A phenylalanine at the very end of the target chain is the one loop residue in a binding site otherwise built from helices. The target is a type II TA system antitoxin MqsA family protein from Dorea, or possibly one domain of it, and the binder is a helical miniprotein of 66 residues.

Target: MKDTYRKKEGFLTSSDIRNIREKYGISQSDLCMLLGWGGKTITRYESHQVQDKAHDTILKKIDQDLEWFLSLLNDAKDNISSEAYRKYLETATTLYEEDQGLSRLCLRRRKIF

Starting binder: QAERILRRAEIYDYYYKKNGGDELHYDIMKKVIRELRNDRPALEYIARSDKDAIREAAEEVLAELQ

Predicted starting complex, target first:
Amino acid sequence: MKDTYRKKEGFLTSSDIRNIREKYGISQSDLCMLLGWGGKTITRYESHQVQDKAHDTILKKIDQDLEWFLSLLNDAKDNISSEAYRKYLETATTLYEEDQGLSRLCLRRRKIF
Amino acid sequence: QAERILRRAEIYDYYYKKNGGDELHYDIMKKVIRELRNDRPALEYIARSDKDAIREAAEEVLAELQ
Repeated sequence: MKDTYRKKEGFLTSSDIRNIREKYGISQSDLCMLLGWGGKTITRYESHQVQDKAHDTILKKIDQDLEWFLSLLNDAKDNISSEAYRKYLETATTLYEEDQGLSRLCLRRRKIF
Repeated sequence: QAERILRRAEIYDYYYKKNGGDELHYDIMKKVIRELRNDRPALEYIARSDKDAIREAAEEVLAELQ
């Protein structure tokens, strides 16, 4: 029911939000930490609460902008465990490298780093 | 494979510098470069990087092989 509403309004579904988070391998609470959200916000969006448009936009951006995720992760480095940080950093870096590989094949490369 | 390792190391170097040259990012950088421990020519290629930390990490990995 709520995912039907999300699809009609162009919002990420509950499953889409979970898939974005699982792509980065990041816990619900750590993702809230990165985004500056209340610690249960992602949990609610993945289960029973429809996100507002502002949070929907942010989640779409974090899905599409790997550099921004890396920036948020670095800013939160001291607020999450060293083991979690290493894991998230390695995952996001691998995703970024794979995305840059595709861009190079399409001749739309940008070298930011 | 050497190019992919170098691209990942360059991301770690960026955050290494952004954090004032911190041990955490240097260790992660060296760990990824160590994936090439069985490919001396690739390590020598990475040791020619213009990024000081990447060059130093690659030279340390090369030294570990001797």

No experiment stands behind the structures or outcomes described here; all are predictions. Each design makes its swaps in the binder, building on the best design so far, and swaps carry forward only when the design improves on it.

Is Tyr15Phe harmful or helpful to the complex with the target?

Result: Predicted to be harmful. With or without its hydroxyl, this ring on the binder's first helix rests against target Leu70 and Asn74. Elsewhere, the salt bridge to target Glu90 passes from binder Lys31 to Arg8. The hydroxyl may help seat the binder, though the local contacts do not show how.

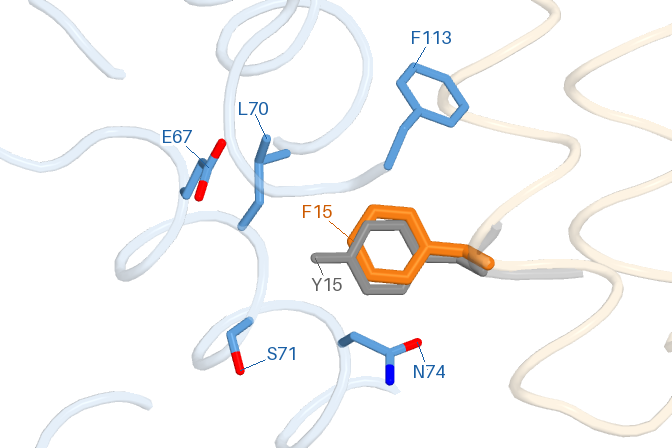
Tyr15Phe, with the old side chain in gray, the new one in orange, and target residues including Leu70 and Asn74 in blue. In every panel, a dashed line is a polar contact in that particular model; the discussion ignores those that don't recur across predictions.

Up, down, or flat: where does predicted binding go after Ile11Thr?

Result: Down. Binder Ile11, on the first helix, nestles against target Thr93, Tyr96 and Phe113. Threonine keeps Thr93 and makes a hydrogen bond to target Glu97, but loses the aromatic rings. The new bond apparently cannot repay the lost nonpolar packing.

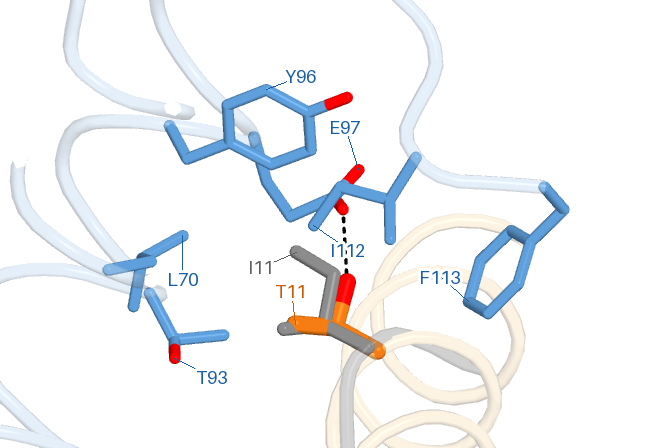
Ile11Thr among target Thr93, Tyr96, Glu97 and Phe113.

Is His25Leu likely to be harmful to binding?

Result: Yes, it is predicted to be very harmful. From the second helix, binder His25 lies against target Lys77 and Tyr85 and hydrogen bonds to the tyrosine. With leucine, the binder cannot be placed reliably, perhaps because this spot needs a flat, polar ring.

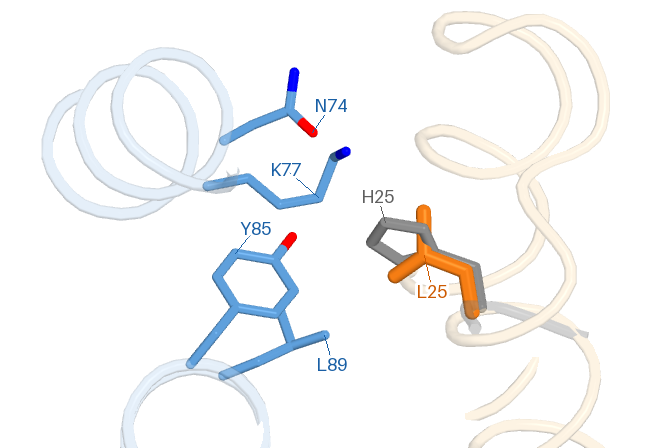
His25Leu laid onto the earlier pose, near target Lys77 and Tyr85.

Would Arg4Gln with Tyr14Leu be expected to raise or lower binding?

Result: Lower it, most likely. On the first helix, binder Arg4 leans on target Glu97 and binder Tyr14 on target Phe113. Glutamine only grazes its partner, leucine finds no lasting contact, and the salt bridge from binder Lys31 to target Glu90 disappears. Either swap could be responsible.

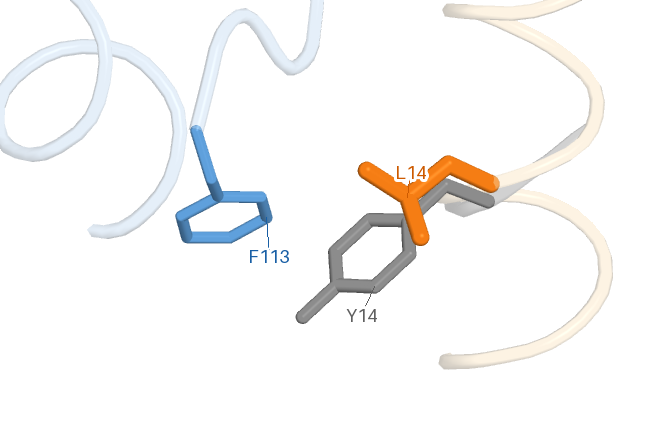
Tyr14Leu beside target Phe113.

Is Ile11Phe likely to strengthen binding?

Result: No, it is predicted to weaken it greatly. Isoleucine's fit against target Thr93, Tyr96 and Phe113 gives way to an uncertain binding arrangement. Phenylalanine is also nonpolar, so its bulk and shape are the probable trouble.

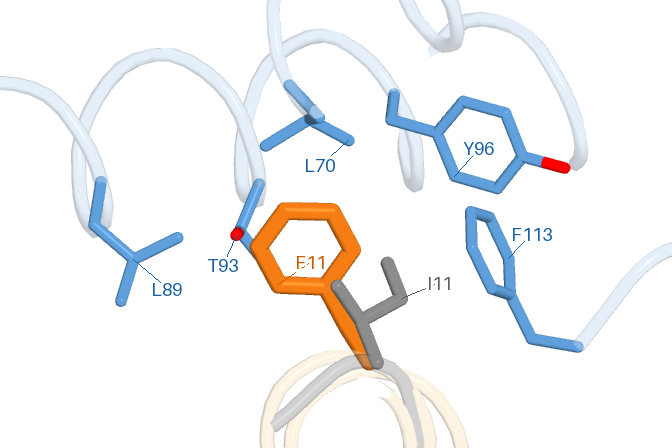
Ile11Phe overlaid on the earlier pose, with target Thr93, Tyr96 and Phe113.

What do Arg4Leu and Arg8Gln together do to affinity for the target?

Result: Computed affinity decreases. Leucine still meets target Glu97, while glutamine, a turn along the first helix, keeps target Thr93 but lets go of Glu97. Binder Ile11 picks up contact with that glutamate. Removing two positive charges beside an acidic residue plausibly explains the loss, though neither swap is tested alone.

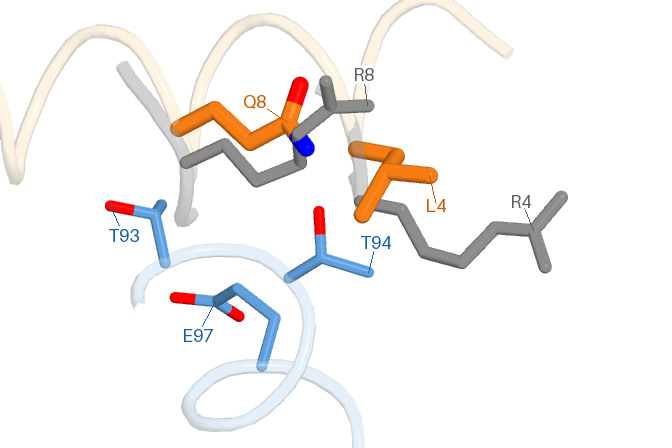
Arg4Leu and Arg8Gln opposite target Thr93, Thr94 and Glu97.

Does pairing Arg4Lys with Tyr12Met harm or help the complex?

Result: It harms the modelled complex. Binder Arg4 ordinarily touches target Glu97, and Tyr12, also on the binder's first helix, covers target Leu89 and Thr93. The variant's placement is too uncertain to read contacts from. Lysine preserves the charge, which suggests that arginine's shape, tyrosine's ring or both matter.

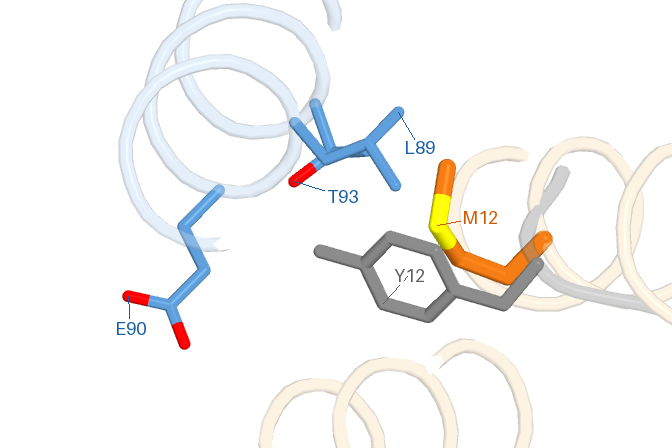
Tyr12Met next to target Leu89, Glu90 and Thr93.

Is binding up, down, or flat after Ile11Lys and Tyr14Glu?

Result: Far down, by prediction. The original side chains both meet target Phe113, with the isoleucine also reaching target Thr93 and Tyr96. Their replacements leave no dependable pose. Burying charges against aromatic rings is probably costly, although the blame cannot be divided.

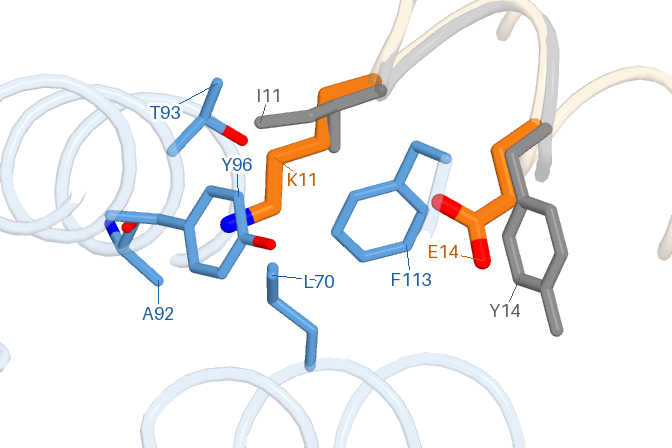
Ile11Lys and Tyr14Glu laid onto the earlier pose, near target Tyr96 and Phe113.

Are Ile5Val and Leu24Ile together likely to harm binding?

Result: No, a large benefit is predicted. Binder position 5, on the first helix, makes no stable target contact before or after. On the second helix, isoleucine keeps leucine's contact with target Tyr85 and adds target Arg86. Binder Asp27 gains a salt bridge to that arginine, and binder Lys31 settles against target Glu90. The second helix may sit more snugly, but neither swap can take sole credit. Both carry forward in the new best design so far.

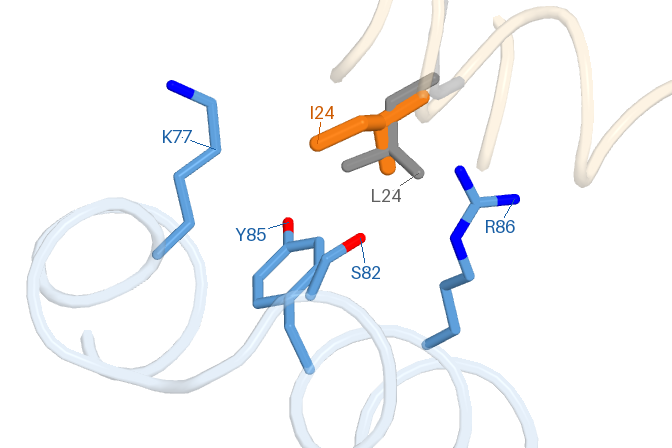
Leu24Ile with target Lys77, Ser82, Tyr85 and Arg86.

Relative to the best design so far, would Arg8Tyr with His25Val be expected to raise or lower binding?

Result: Lower it sharply, most likely. Binder Arg8 lies along target Thr93 and Glu97, and binder His25 engages target Lys77 and Tyr85. Without them, no convincing complex emerges. Losing the histidine's hydrogen bond would fit the His25Leu outcome, though the lost charge may also count.

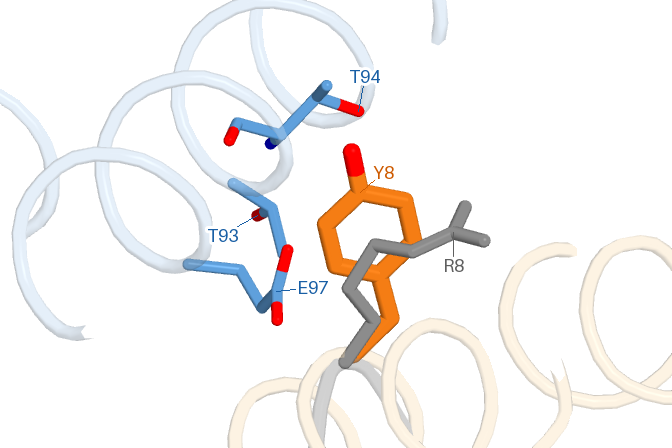
Arg8Tyr overlaid on the earlier pose, facing target Thr93, Thr94 and Glu97.

Is Ile24Thr likely to strengthen binding?

Result: No, it is expected to weaken it. Threonine touches target Tyr85 and Arg86 just as isoleucine does, so the contacts alone do not explain the drop. A smaller, more polar side chain may cover them less well.

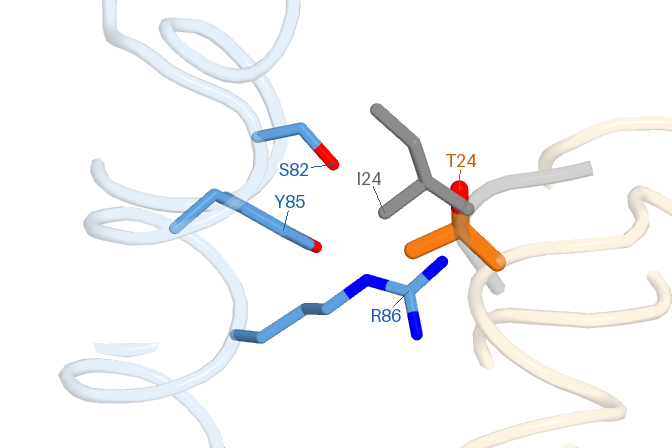
Ile24Thr beside target Ser82, Tyr85 and Arg86.

How do Val5Ile and Glu56Arg together affect affinity?

Result: Predicted affinity decreases. Neither binder position 5 nor position 56, on the fourth helix, holds a contact with the target in either form. The interface offers no explanation, and because the swaps come together, the value of Val5 remains open.

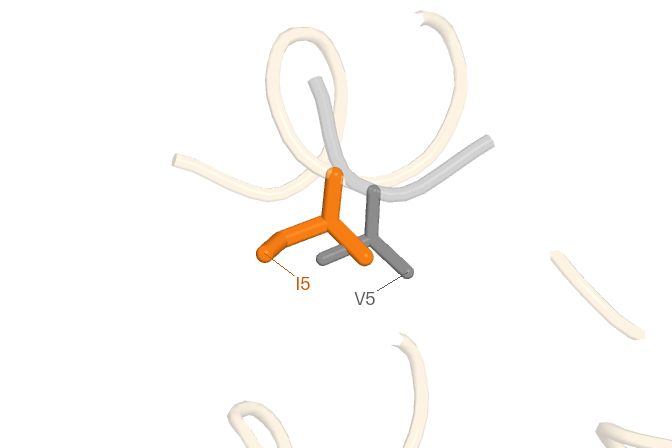
Val5Ile, with no target residue close enough to be drawn.

Is Ile28Tyr harmful or helpful to the complex?

Result: Very harmful, in the prediction. Binder Ile28 sits on the second helix against target Arg86, Leu89 and Glu90. With tyrosine there, the binder finds no well-defined position, suggesting that the large ring crowds the facing helix.

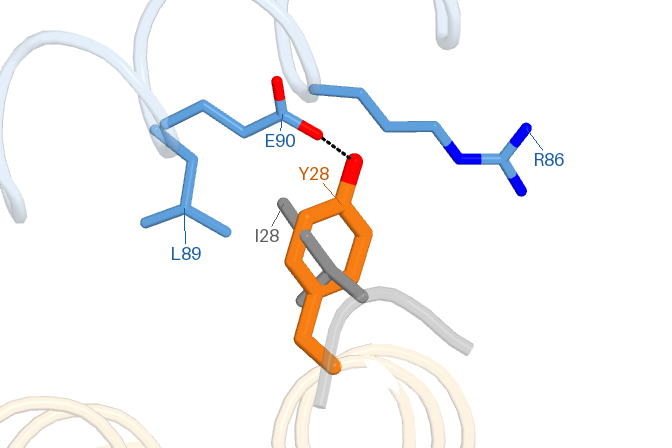
Ile28Tyr opposite target Arg86, Leu89 and Glu90.

Up, down, or flat: what is expected of binding after Ile11Val?

Result: Up. In the best design so far, binder Ile11 touches target Thr93 and Tyr96. Valine keeps these and also meets target Phe113. Binder Arg7 gains contact with target Arg104, while binder Asp27 loses its salt bridge to target Arg86. A slightly smaller side chain that stays branched and nonpolar seems to let the first helix fit better. Val11 carries forward alongside Val5 and Ile24.

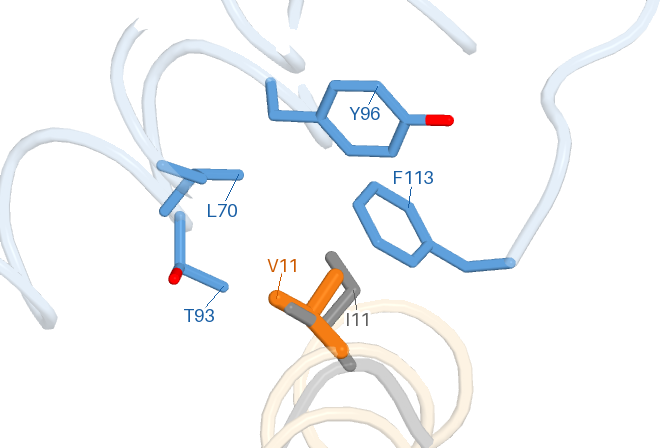
Ile11Val among target Leu70, Thr93, Tyr96 and Phe113.

Are Tyr12Trp and Tyr14Phe together likely to be harmful to binding?

Result: Yes, severe harm is predicted. Binder Tyr12 rests on target Leu89 and Thr93, and binder Tyr14 on target Phe113, but the variant has no trustworthy pose. Staying aromatic is evidently not enough. Tryptophan's bulk or the missing hydroxyls could be the cause.

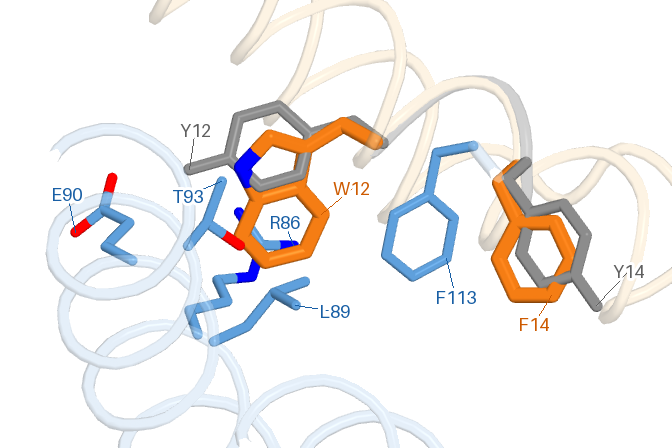
Tyr12Trp and Tyr14Phe laid onto the earlier pose, near target Leu89, Thr93 and Phe113.

Would Arg7Gln with Asn19Asp be expected to raise or lower binding?

Result: Lower it greatly, most likely. On the first helix, binder Arg7 forms a salt bridge with target Glu97, despite lying close to the target's like-charged Arg104, and binder Asn19 hydrogen bonds to target Asn74. After the swaps, the docking is unresolved. Glutamine lacks the charge and aspartate's side chain cannot donate a hydrogen bond, so either link may fail.

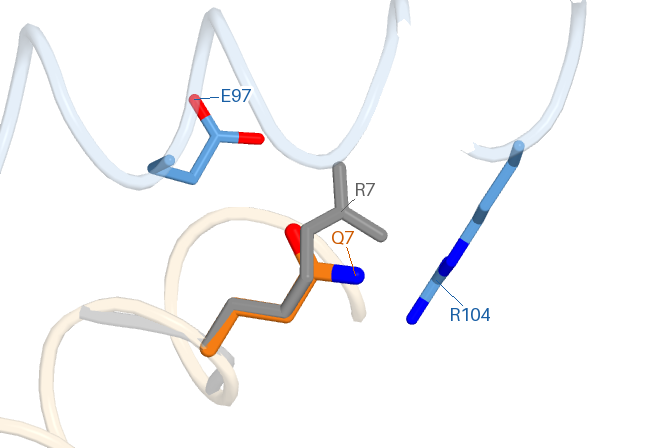
Arg7Gln overlaid on the earlier pose, with target Glu97 and Arg104.

Is Tyr15Phe, now made in the best design so far, likely to strengthen binding?

Result: No, modelled binding is much weaker. Binder Tyr15 here contacts target Leu70, Ser71, Asn74 and Phe113, and hydrogen bonds to the backbone of Ser71. Phenylalanine cannot make that bond and lies instead against target Glu67, Leu70 and Tyr96. The hydroxyl appears to anchor the ring, which may be why this swap costs more than it does in the starting binder.

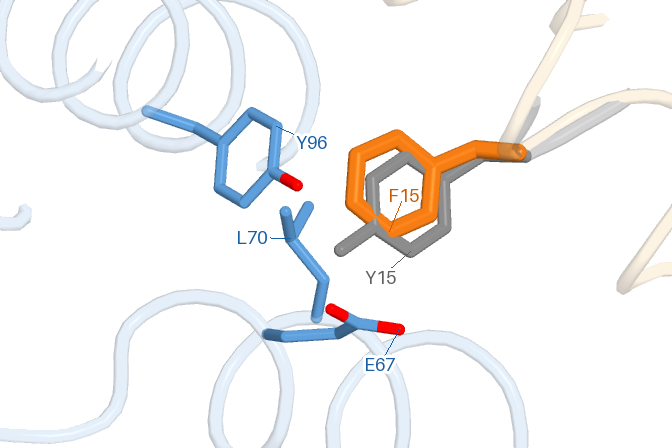
Tyr15Phe with the old binder laid onto the new pose, near target Glu67, Leu70 and Tyr96.

What effect does Ile28Leu have on affinity?

Result: No discernible effect is predicted. Binder Ile28 now only brushes target Arg86, Leu89 and Glu90. Leucine sits more firmly against the latter two without a clear benefit, so the position seems to tolerate an aliphatic side chain of similar size. Isoleucine stays.

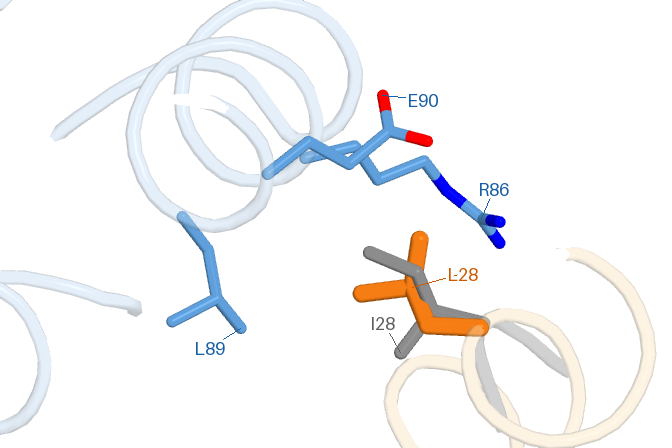
Ile28Leu beside target Arg86, Leu89 and Glu90.

The best design overall carries Ile5Val, Ile11Val and Leu24Ile. It is predicted to bind far better than the starting binder, and its interface is modelled with confidence.

Its sequence: QAERVLRRAEVYDYYYKKNGGDEIHYDIMKKVIRELRNDRPALEYIARSDKDAIREAAEEVLAELQ

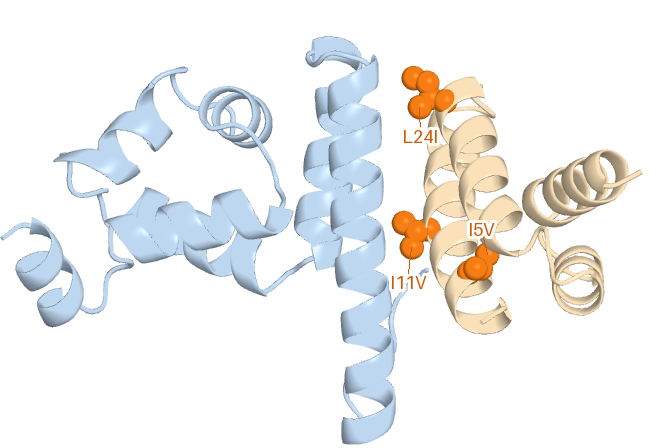
The whole final complex, with the target in pale blue, the binder in pale orange, and the side chains that differ from the start as orange spheres.

What does this target want from a binder?

Along the binder's first helix, the predictions favor a small, branched, nonpolar residue at position 11, facing target Thr93, Tyr96 and Phe113. Valine does best of those tried, while polar threonine and bulky phenylalanine fall below isoleucine. They also favor tyrosine at 15, whose hydroxyl reaches the backbone of target Ser71. Binder Tyr12 against target Leu89 and Thr93, Tyr14 against target Phe113, Asn19 against target Asn74, and binder arginines 4, 7 and 8 around target Glu97 all look worth keeping, though that evidence comes from paired swaps. Binder Glu3 adds an untested salt bridge to target Arg104.

On the second helix, the predictions favor histidine at 25 for its hydrogen bond to target Tyr85, with a nonpolar residue at 24 against the same ring. Isoleucine serves there, though its gain over leucine is seen only together with Val5. Binder position 28 accepts isoleucine or leucine, and binder Lys31 pairs with target Glu90. The predictions argue against large rings at binder positions 11 and 28, polar side chains at 11 and 24, aliphatic replacements for His25, loss of the Tyr15 hydroxyl and, less certainly, removal of positive charge near target Glu97.